Designing a nanobody against mouse lactadherin

A tryptophan on a loop of the F5/8 type C domain of mouse lactadherin is the landmark of this target site, which mixes aromatic, aliphatic and charged side chains. All structures and binding outcomes here are computed by a predictive model, and none is measured.

Target sequence: CSEPLGLKNNTIPDSQMSASSSYKTWNLRAFGWYPHLGRLDNQGKINAWTAQSNSAKEWLQVDLGTQRQVTGIITQGARDFGHIQYVASYKVAHSDDGVQWTVYEEQGSSKVFQGNLDNNSHKKNIFEKPFMARYVRVLPVSWHNRITLRLELLGC

Starting nanobody (VHH): QLQLVESGGGLVQAGGSMRLSCAASGTDIVYLMGWHRQAPGKQRELVAKILDGVTDYDDSVKGRFTISRDNTKNTVYLQMNSLKVEDTAVYYCAAKLGLLSDNLYWGQGTQVTVSS

Predicted starting complex, target first:
Amino acid sequence: CSEPLGLKNNTIPDSQMSASSSYKTWNLRAFGWYPHLGRLDNQGKINAWTAQSNSAKEWLQVDLGTQRQVTGIITQGARDFGHIQYVASYKVAHSDDGVQWTVYEEQGSSKVFQGNLDNNSHKKNIFEKPFMARYVRVLPVSWHNRITLRLELLGC
Amino acid sequence: QLQLVESGGGLVQAGGSMRLSCAASGTDIVYLMGWHRQAPGKQRELVAKILDGVTDYDDSVKGRFTISRDNTKNTVYLQMNSLKVEDTAVYYCAAKLGLLSDNLYWGQGTQVTVSS
């Protein structure tokens, strides 16, 4: 199964999206690049999640509300007045309780997925080994300009 | 080529009022605009800023200064009331084109002098 799990269509509410940090334009709270904006194909001036810093310690988290089978992920970057930002590669982690995390592996090691190459194209990645989880984190490994992300999770 | 042109400065008595204007040209739209000031012997400091109608002020001017913007003319205003001698400074218009950019564009400044 490869059905959207509810980020794009807002079935997963804003309260179930969180992140390590969020960038706020000119330190104005009303202009924050919050995790709930990180939904695939979100539109607007501030239309994606952007981390406060460019660090591999940053993450974006989705609480699916209950344990779900997760089979894939689609990612997207964003544009800011001609400037392009995106996550170029990332790892995925998952959890049942939000405390104990498992980094997704293939061939016995952590999988680094190829991400985006521009601000707007969809990049789909399919998990060879689908997993059951309630919580999913995207862990950026490399990026262009800023860690900026829109996504959808796929599963059943 | 964004250009910022300030106007409206001059001499004013303490307790008085003055209105500054800053017109932006060379681009279709500028989202972030603000005012900074530099008093003699001091560093340039933020006074007020506006983004999409949301405003923020330095504590020293809250309640006395009002920033506003006419989006149809790409012009930002600073209404300064209850002026004090310590408000004396060169006032600079500042703008940003990108929401994730750190680059500021500056005008040439206009002198405001508050006499006692």
């Amino acid at each position: 199964c490869s059905e959207p799990l509810g980020l794009k269509n807002n079935t997963i509410p804003d309260s179930q999206m969180s992140a390590s940090s969020s960038y706020k334009t000119w330190n104005l709270r009303a202009f924050g690049w919050y995790p709930h904006l990180g939904r695939l194909d979100n539109q607007g001036k501030i239309n994606a999640w952007t981390a406060q810093s460019n660090s591999a310690k940053e993450w974006l988290q989705v609480d699916l509300g209950t344990q779900r089978q997760v089979t894939g992920i689609i990612t997207q970057g964003a544009r800011d007045f001609g400037h392009i930002q995106y996550v170029a590669s990332y790892k995925v982690a998952h959890s049942d309780d939000g405390v104990q995390w498992t980094v997704y592996e293939e061939q016995g090691s952590s999988k680094v997925f190829q991400g985006n190459l521009d601000n707007n194209s969809h990049k789909k990645n399919i998990f060879e080994k689908p997993f059951m989880a309630r919580y999913v984190r995207v862990l950026p490994v490399s990026w262009h300009n800023r860690i900026t992300l829109r996504l959808e999770l796929l599963g059943c | 080529q964004l250009q910022l042109v300030e106007s409206g400065g001059g001499l004013v008595q303490a307790g008085g009022s003055m209105r500054l204007s800053c017109a932006a040209s060379g681009t279709d739209i500028v989202y972030l605009m603000g005012w900074h000031r530099q008093a003699p012997g001091k560093q340039r400091e933020l006074v007020a800023k506006i983004l999409d109608g949301v405003t923020d002020y330095d504590d020293s001017v809250k309640g006395r200064f009002t920033i506003s913007r006419d989006n149809t003319k790409n012009t930002v205003y600073l209404q300064m009331n209850s002026l004090k001698v310590e408000d004396t400074a060169v006032y600079y218009c500042a703008a940003k084109l990108g929401l994730l950019s750190d680059n500021l564009y500056w005008g040439q400044g206009t002198q405001v002098t508050v006499s006692s």

Numbering runs sequentially along each chain, without an antibody scheme, and the landmark is target Trp26. Every change is made in the binder, and each mutant is compared with its parent, the best design so far.

1. Does binding stay intact with methionine in place of Tyr31, leucine in place of Lys49 and arginine in place of both Leu99 and Leu100? In the parent, Tyr31 touches target Lys45 and Phe81, Lys49 hydrogen-bonds to the backbone of target Trp26, and both CDR3 leucines lie against target Trp33. No, predicted binding is impaired. The model cannot place this mutant reliably, so contacts cannot show which change is responsible.

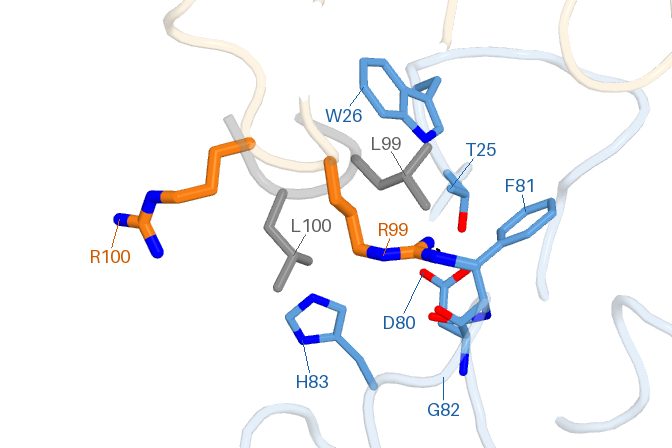
Arginines in place of Leu99 and Leu100 near target Trp26, Asp80 and Phe81, with the parent overlaid on the new pose, old side chains gray, new ones orange and target residues blue. Each close-up shows one of several predicted models, with close polar atoms joined by dashes; a bond that most other predictions lack is treated as absent in the text.

2. What happens to predicted affinity with tyrosine in place of Leu99? This leucine touches target Thr25, Trp33, Lys45 and Ile46, while its backbone hydrogen-bonds to Thr25 and Asp80. Predicted affinity holds about steady, and the parent stays. Tyrosine keeps those contacts and adds target Phe81, suggesting that there is room for a ring.

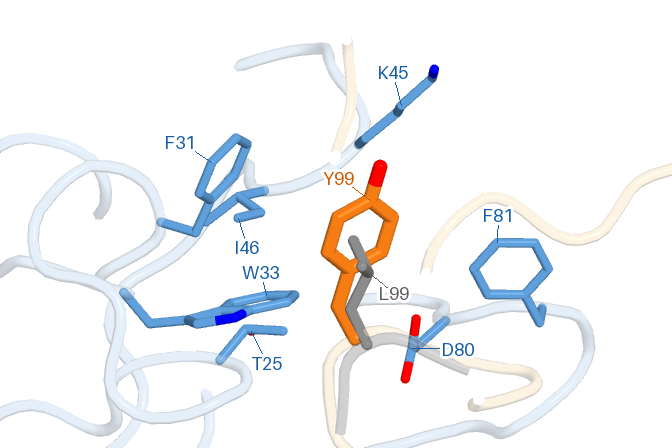
Tyrosine in place of Leu99, with target Thr25, Trp33, Lys45 and Phe81.

3. Could methionine in place of Lys49, phenylalanine in place of Leu51, valine in place of Asp56 and glutamate in place of Leu100 boost binding? The original CDR2 residues all touch target Leu28, and Leu100 sits beside target Trp33 and Asp80. No, predicted binding drops sharply. No dependable pose emerges. A carboxylate near target Asp80 may be unfavorable, but its effect cannot be separated from the other changes.

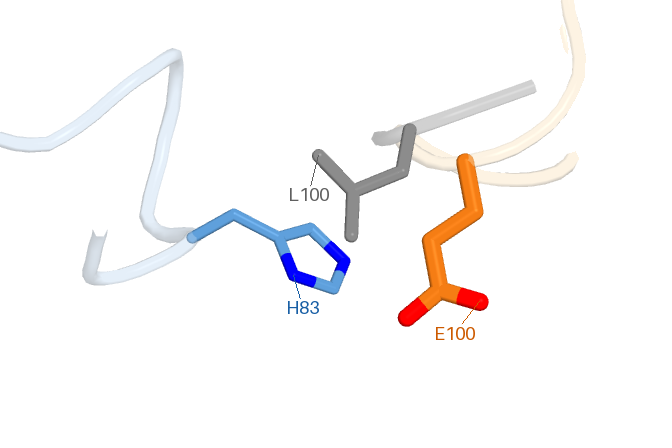
Glutamate in place of Leu100, with target His83 and the parent overlaid on the new pose.

4. Does glutamine in place of Leu100 leave binding intact? The leucine nestles among target Tyr23, Trp33, Thr50, Asp80, Gln85 and Arg146, its backbone hydrogen-bonded to Asp80 and Arg146. Not quite: predicted binding is slightly impaired. Glutamine keeps the backbone bonds and adds hydrogen bonds to target Thr50 and Gln85. Meanwhile, target Trp26 gains binder His36, Leu46 and Ala94 as neighbors and loses Lys96. The new bonds may not fully repay the cost of taking a polar amide out of water.

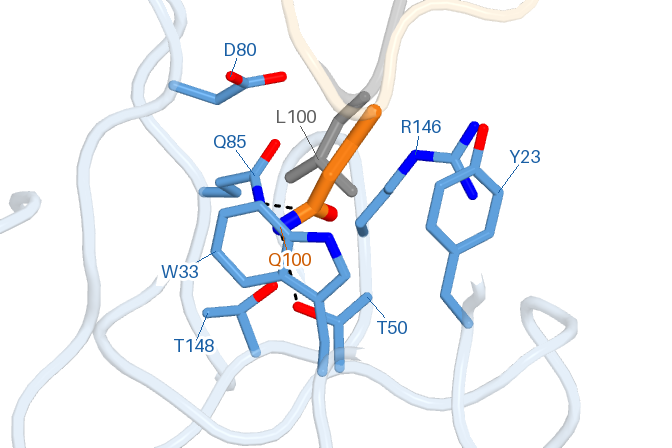
Glutamine in place of Leu100, with target Tyr23, Trp33, Thr50 and Gln85.

5. How does predicted affinity respond to phenylalanine in place of Leu100? The branched leucine occupies the pocket lined by target Tyr23, Trp33 and Thr50. Predicted affinity falls steeply, and the binder's placement becomes uncertain. Both residues are hydrophobic, so the likely problem is the size and shape of the rigid ring.

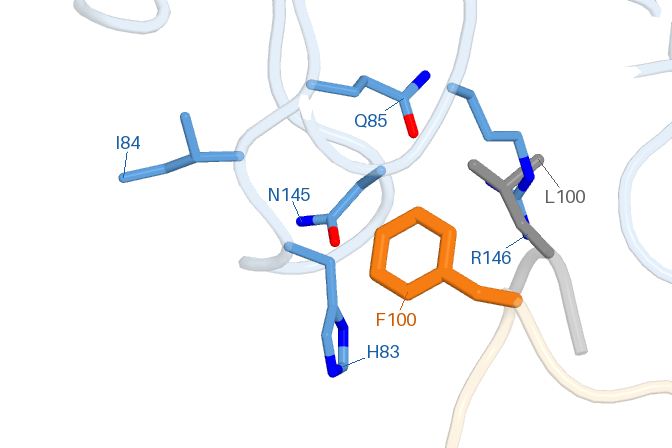
Phenylalanine in place of Leu100, with target His83, Gln85 and Arg146 and the parent overlaid on the new pose.

6. Could isoleucine in place of Tyr31 strengthen binding? This CDR1 tyrosine rests against target Lys45 and Phe81. No, binding is predicted to stay about level, and the parent is kept. Isoleucine touches only Phe81, while binder Lys96 trades its contact with target Trp26 for a hydrogen bond to target Tyr23. The tyrosine ring appears dispensable in this parent.

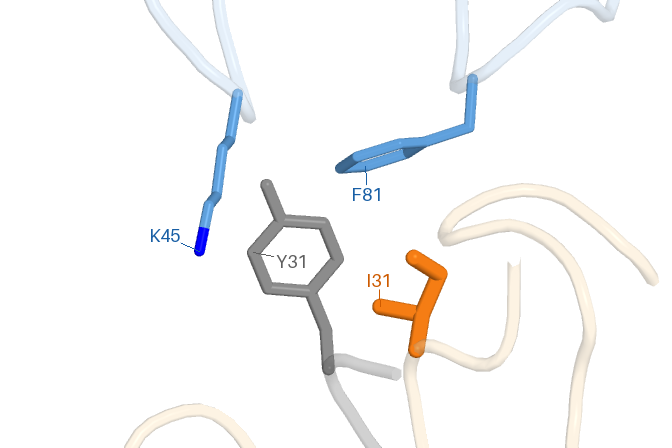
Isoleucine in place of Tyr31, with target Lys45 and Phe81.

7. Is binding preserved with isoleucine in place of Val30, glutamate in place of Tyr31, phenylalanine in place of Met33 and glycine in place of Leu100? Val30 has no lasting target contact, Tyr31 meets target Lys45 and Phe81, Met33 grazes target Trp26, and Leu100 fills its pocket. No, predicted binding is severely impaired. There is no trustworthy pose to inspect. An emptied pocket is a plausible cause, though the CDR1 changes may contribute.

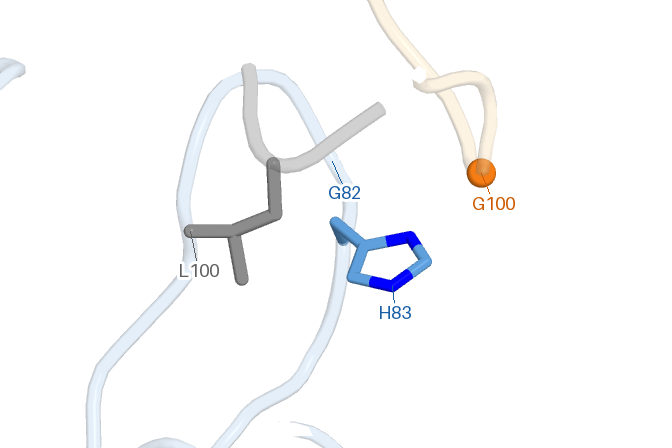
Glycine in place of Leu100, with target Gly82 and His83 and the parent overlaid on the new pose.

8. Where does predicted affinity go with methionine in place of Lys49, tyrosine in place of Leu51, serine in place of Leu99 and methionine in place of Leu100? Between them, the original CDR2 residues cover target Trp26, Leu28 and Phe31, while the CDR3 leucines meet target Trp33 and Asp80. Predicted affinity falls. With both patches altered and the pose unresolved, no single change can be blamed.

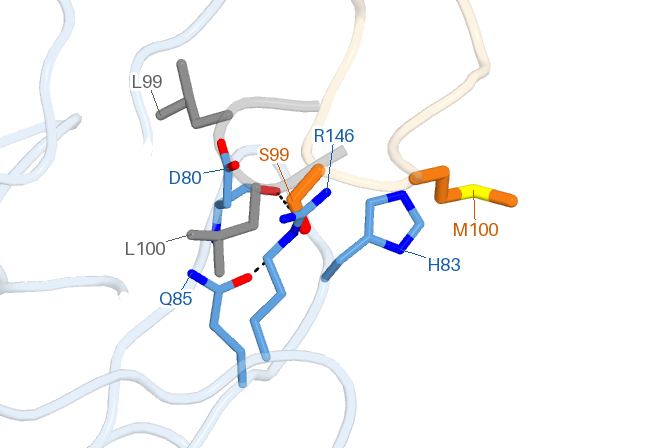
Serine in place of Leu99 and methionine in place of Leu100, with target Asp80, Gln85 and Arg146 and the parent overlaid on the new pose.

9. Could tyrosine in place of Ile29, alanine in place of Tyr31, serine in place of Gly98 and tyrosine in place of Leu99 boost binding? Ile29 has no regular target partner, Tyr31 and Leu99 share target Lys45, and Gly98 brushes target Asp80 and Phe81. No, predicted binding stays roughly level, and the parent remains. Tyr29 hydrogen-bonds to target His83 and the Gly82 backbone, and Ser98 to target Asp80. Tyr29, Ala31 and Tyr99 all touch target Phe81. The added hydrogen bonds may merely replace bonds to water.

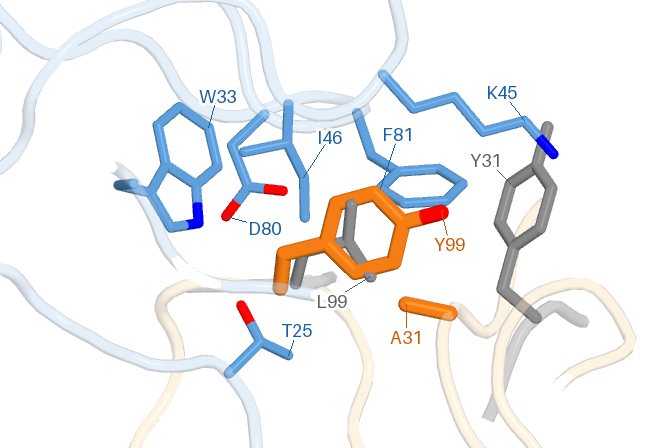
Tyrosine in place of Leu99 and alanine in place of Tyr31, with target Trp33, Lys45 and Phe81.

10. Does isoleucine in place of Leu51 leave binding intact? This CDR2 leucine lies against target Leu28 and Phe31. Yes, and predicted binding improves, so this mutant becomes the parent. Isoleucine keeps both contacts and reaches target Trp26. Elsewhere, binder Asp102 gains a hydrogen bond to target Tyr23, and binder Tyr31 eases away from target Lys45. Branching closer to the backbone may fit this hydrophobic loop better.

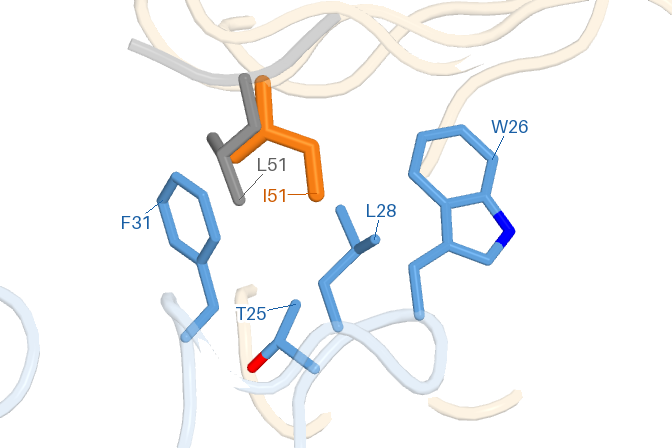
Isoleucine in place of Leu51, with target Trp26, Leu28 and Phe31.

11. What does tyrosine in place of Leu99 do to predicted affinity in this parent? Here the leucine touches target Thr25, Trp33, Lys45 and Phe81. Predicted affinity rises, and Tyr99 is carried forward with Ile51. Tyrosine keeps the backbone bonds and exchanges target Phe81 for Ile46, which hardly explains the gain. Since the same change is neutral in mutant 2, its benefit seems to depend on Ile51.

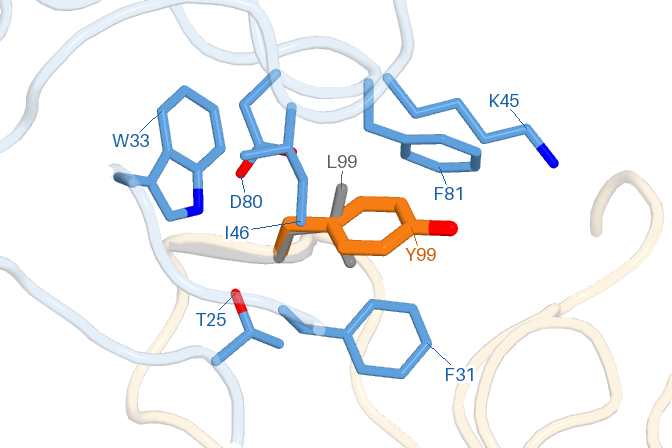
Tyrosine in place of Leu99, with target Thr25, Trp33, Lys45 and Ile46.

12. Could valine in place of Tyr31 tighten binding? The tyrosine now only skims target Lys45. No, it is predicted to reduce binding. Val31 and binder Ile29 both meet target Phe81, and binder Asp52 settles against target Phe31. These added contacts do not account for the loss.

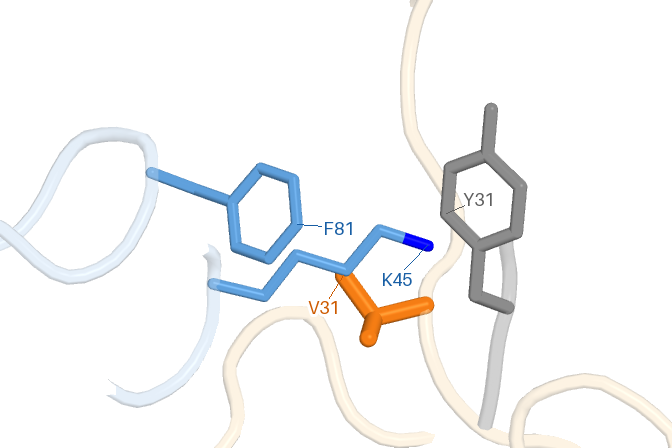
Valine in place of Tyr31, with target Lys45 and Phe81.

13. Does binding hold up with alanine in place of Tyr31, valine in place of Ile51, glutamate in place of Asp52 and serine in place of Gly53? Tyr31 grazes target Lys45, with which Asp52 forms a salt bridge. Ile51 touches target Trp26, Leu28 and Phe31, and Gly53 makes no consistent contact. No, predicted binding weakens. Glu52 keeps the bridge and touches target Phe31, Ala31 meets target Phe81, and Ser53 finds no steady partner. The shorter Val51 misses target Trp26, and binder Asp102 loses its bond to target Tyr23. Either loss could matter, but neither is isolated.

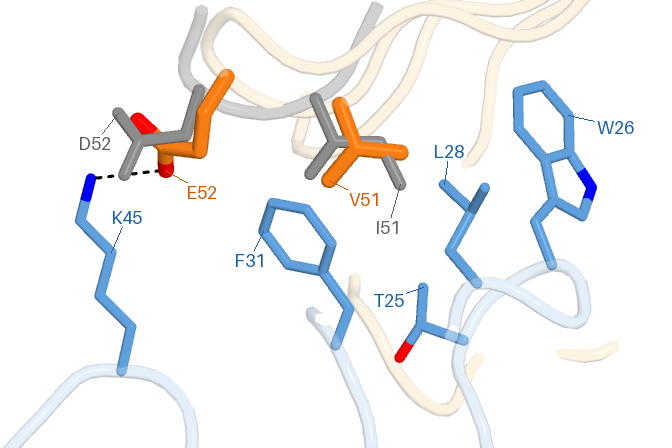
Valine in place of Ile51 and glutamate in place of Asp52, with target Trp26, Leu28, Phe31 and Lys45.

14. How does predicted affinity respond to serine in place of Asp28, valine in place of Tyr31, alanine in place of Leu32 and glutamate in place of Asp56? Binder Asp28 has no stable contact, Tyr31 brushes target Lys45, Leu32 touches target Trp26, and Asp56 touches target Leu28. Predicted affinity rises, and this mutant becomes the parent. Ala32 and Glu56 keep their predecessors' partners, Ser28 has none, and Val31 joins binder Ile29 on target Phe81. Valine alone makes that same contact yet fares worse in mutant 12, so the gain appears to need at least one accompanying change. Perhaps the smaller Ala32 lets CDR1 settle more comfortably beside target Trp26.

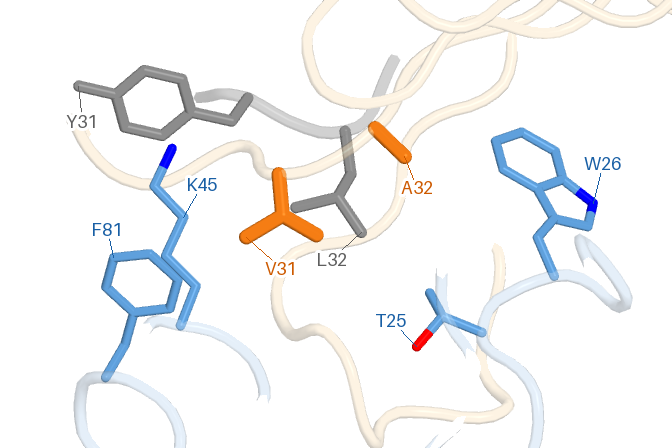
Alanine in place of Leu32 and valine in place of Tyr31, with target Trp26, Lys45 and Phe81.

15. Could tyrosine in place of Ile29, glutamate in place of Val31, aspartate in place of Glu56 and leucine in place of Tyr99 boost binding? Ile29 and Val31 rest on target Phe81, Glu56 touches target Leu28, and Tyr99 spans target Thr25, Phe31, Trp33, Lys45, Ile46 and Phe81. No, binding is expected to weaken. Glu31 gains a salt bridge to target Lys45 and Asp56 still meets target Leu28, but Tyr29 only grazes the surface and Leu99 misses the target's aromatic rings. Binder Asp102 also loses its bond to target Tyr23. Together, these losses may outweigh the new charge pair.

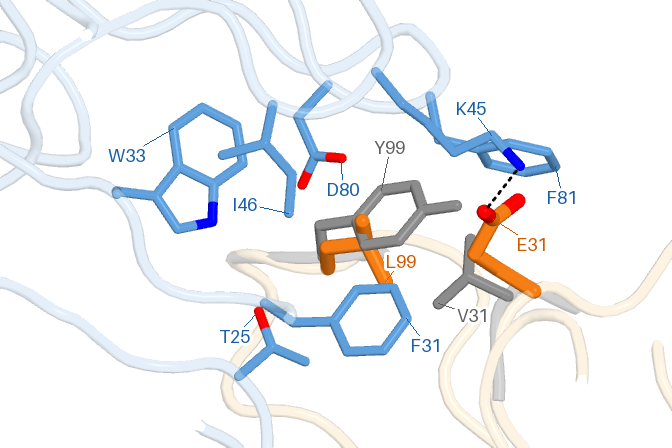
Leucine in place of Tyr99 and glutamate in place of Val31, with target Phe31, Trp33, Lys45 and Phe81.

16. Does glycine in place of Leu100 leave binding intact? The leucine still sits among target Tyr23, Trp33 and Thr50, its backbone bonded to Asp80 and Arg146. No, predicted binding is greatly impaired, and the model settles on no reliable pose. Glycine probably both vacates the pocket and loosens the backbone that makes those bonds.

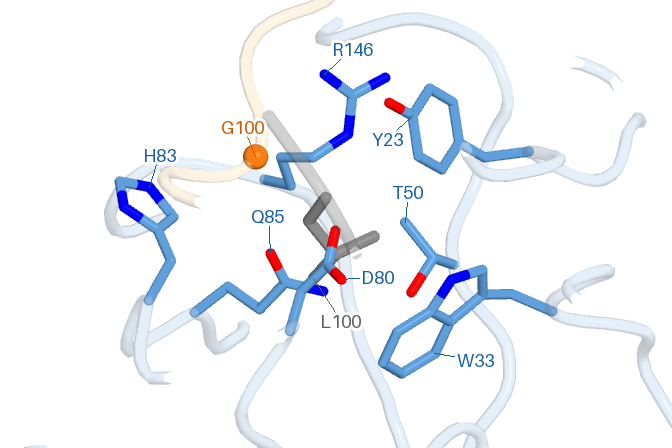
Glycine in place of Leu100, with target Tyr23, Trp33, Asp80 and Arg146 and the parent overlaid on the new pose.

The best design overall is mutant 14, with a confidently modelled interface and far better predicted binding than the start. It carries Ser28, Val31, Ala32, Ile51, Glu56 and Tyr99.

Final sequence: QLQLVESGGGLVQAGGSMRLSCAASGTSIVVAMGWHRQAPGKQRELVAKIIDGVTEYDDSVKGRFTISRDNTKNTVYLQMNSLKVEDTAVYYCAAKLGYLSDNLYWGQGTQVTVSS

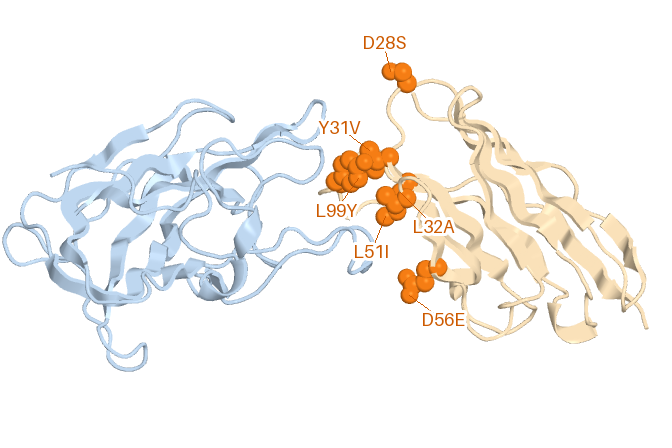
The whole final complex, with the target pale blue, the binder pale orange and side chains that differ from the start as orange spheres.

The predictions favor a binder anchored through CDR3. Position 100 does best with leucine in the pocket beside target Tyr23 and Trp33. Position 99 accepts leucine or tyrosine, with tyrosine preferred once Ile51 is present. The backbone of this pair hydrogen-bonds to target Thr25, Asp80 and Arg146, and binder Asp102 engages target Tyr23 and Arg146.

In CDR2, the predictions favor isoleucine at 51 against target Leu28 and Phe31. The best design also keeps Lys49 bonded to the backbone of target Trp26 and Asp52 paired with target Lys45, though neither is tested alone. In CDR1, aliphatic side chains meet target Phe81 and Trp26, but Val31 and Ala32 are supported only as a set with Ser28 and Glu56.

The clearest things to avoid are glycine and phenylalanine at binder position 100, where even glutamine carries a slight predicted cost. Extra hydrogen bonds or salt bridges do not by themselves signal better predicted binding, and a change that fares one way in one parent may fare differently in another.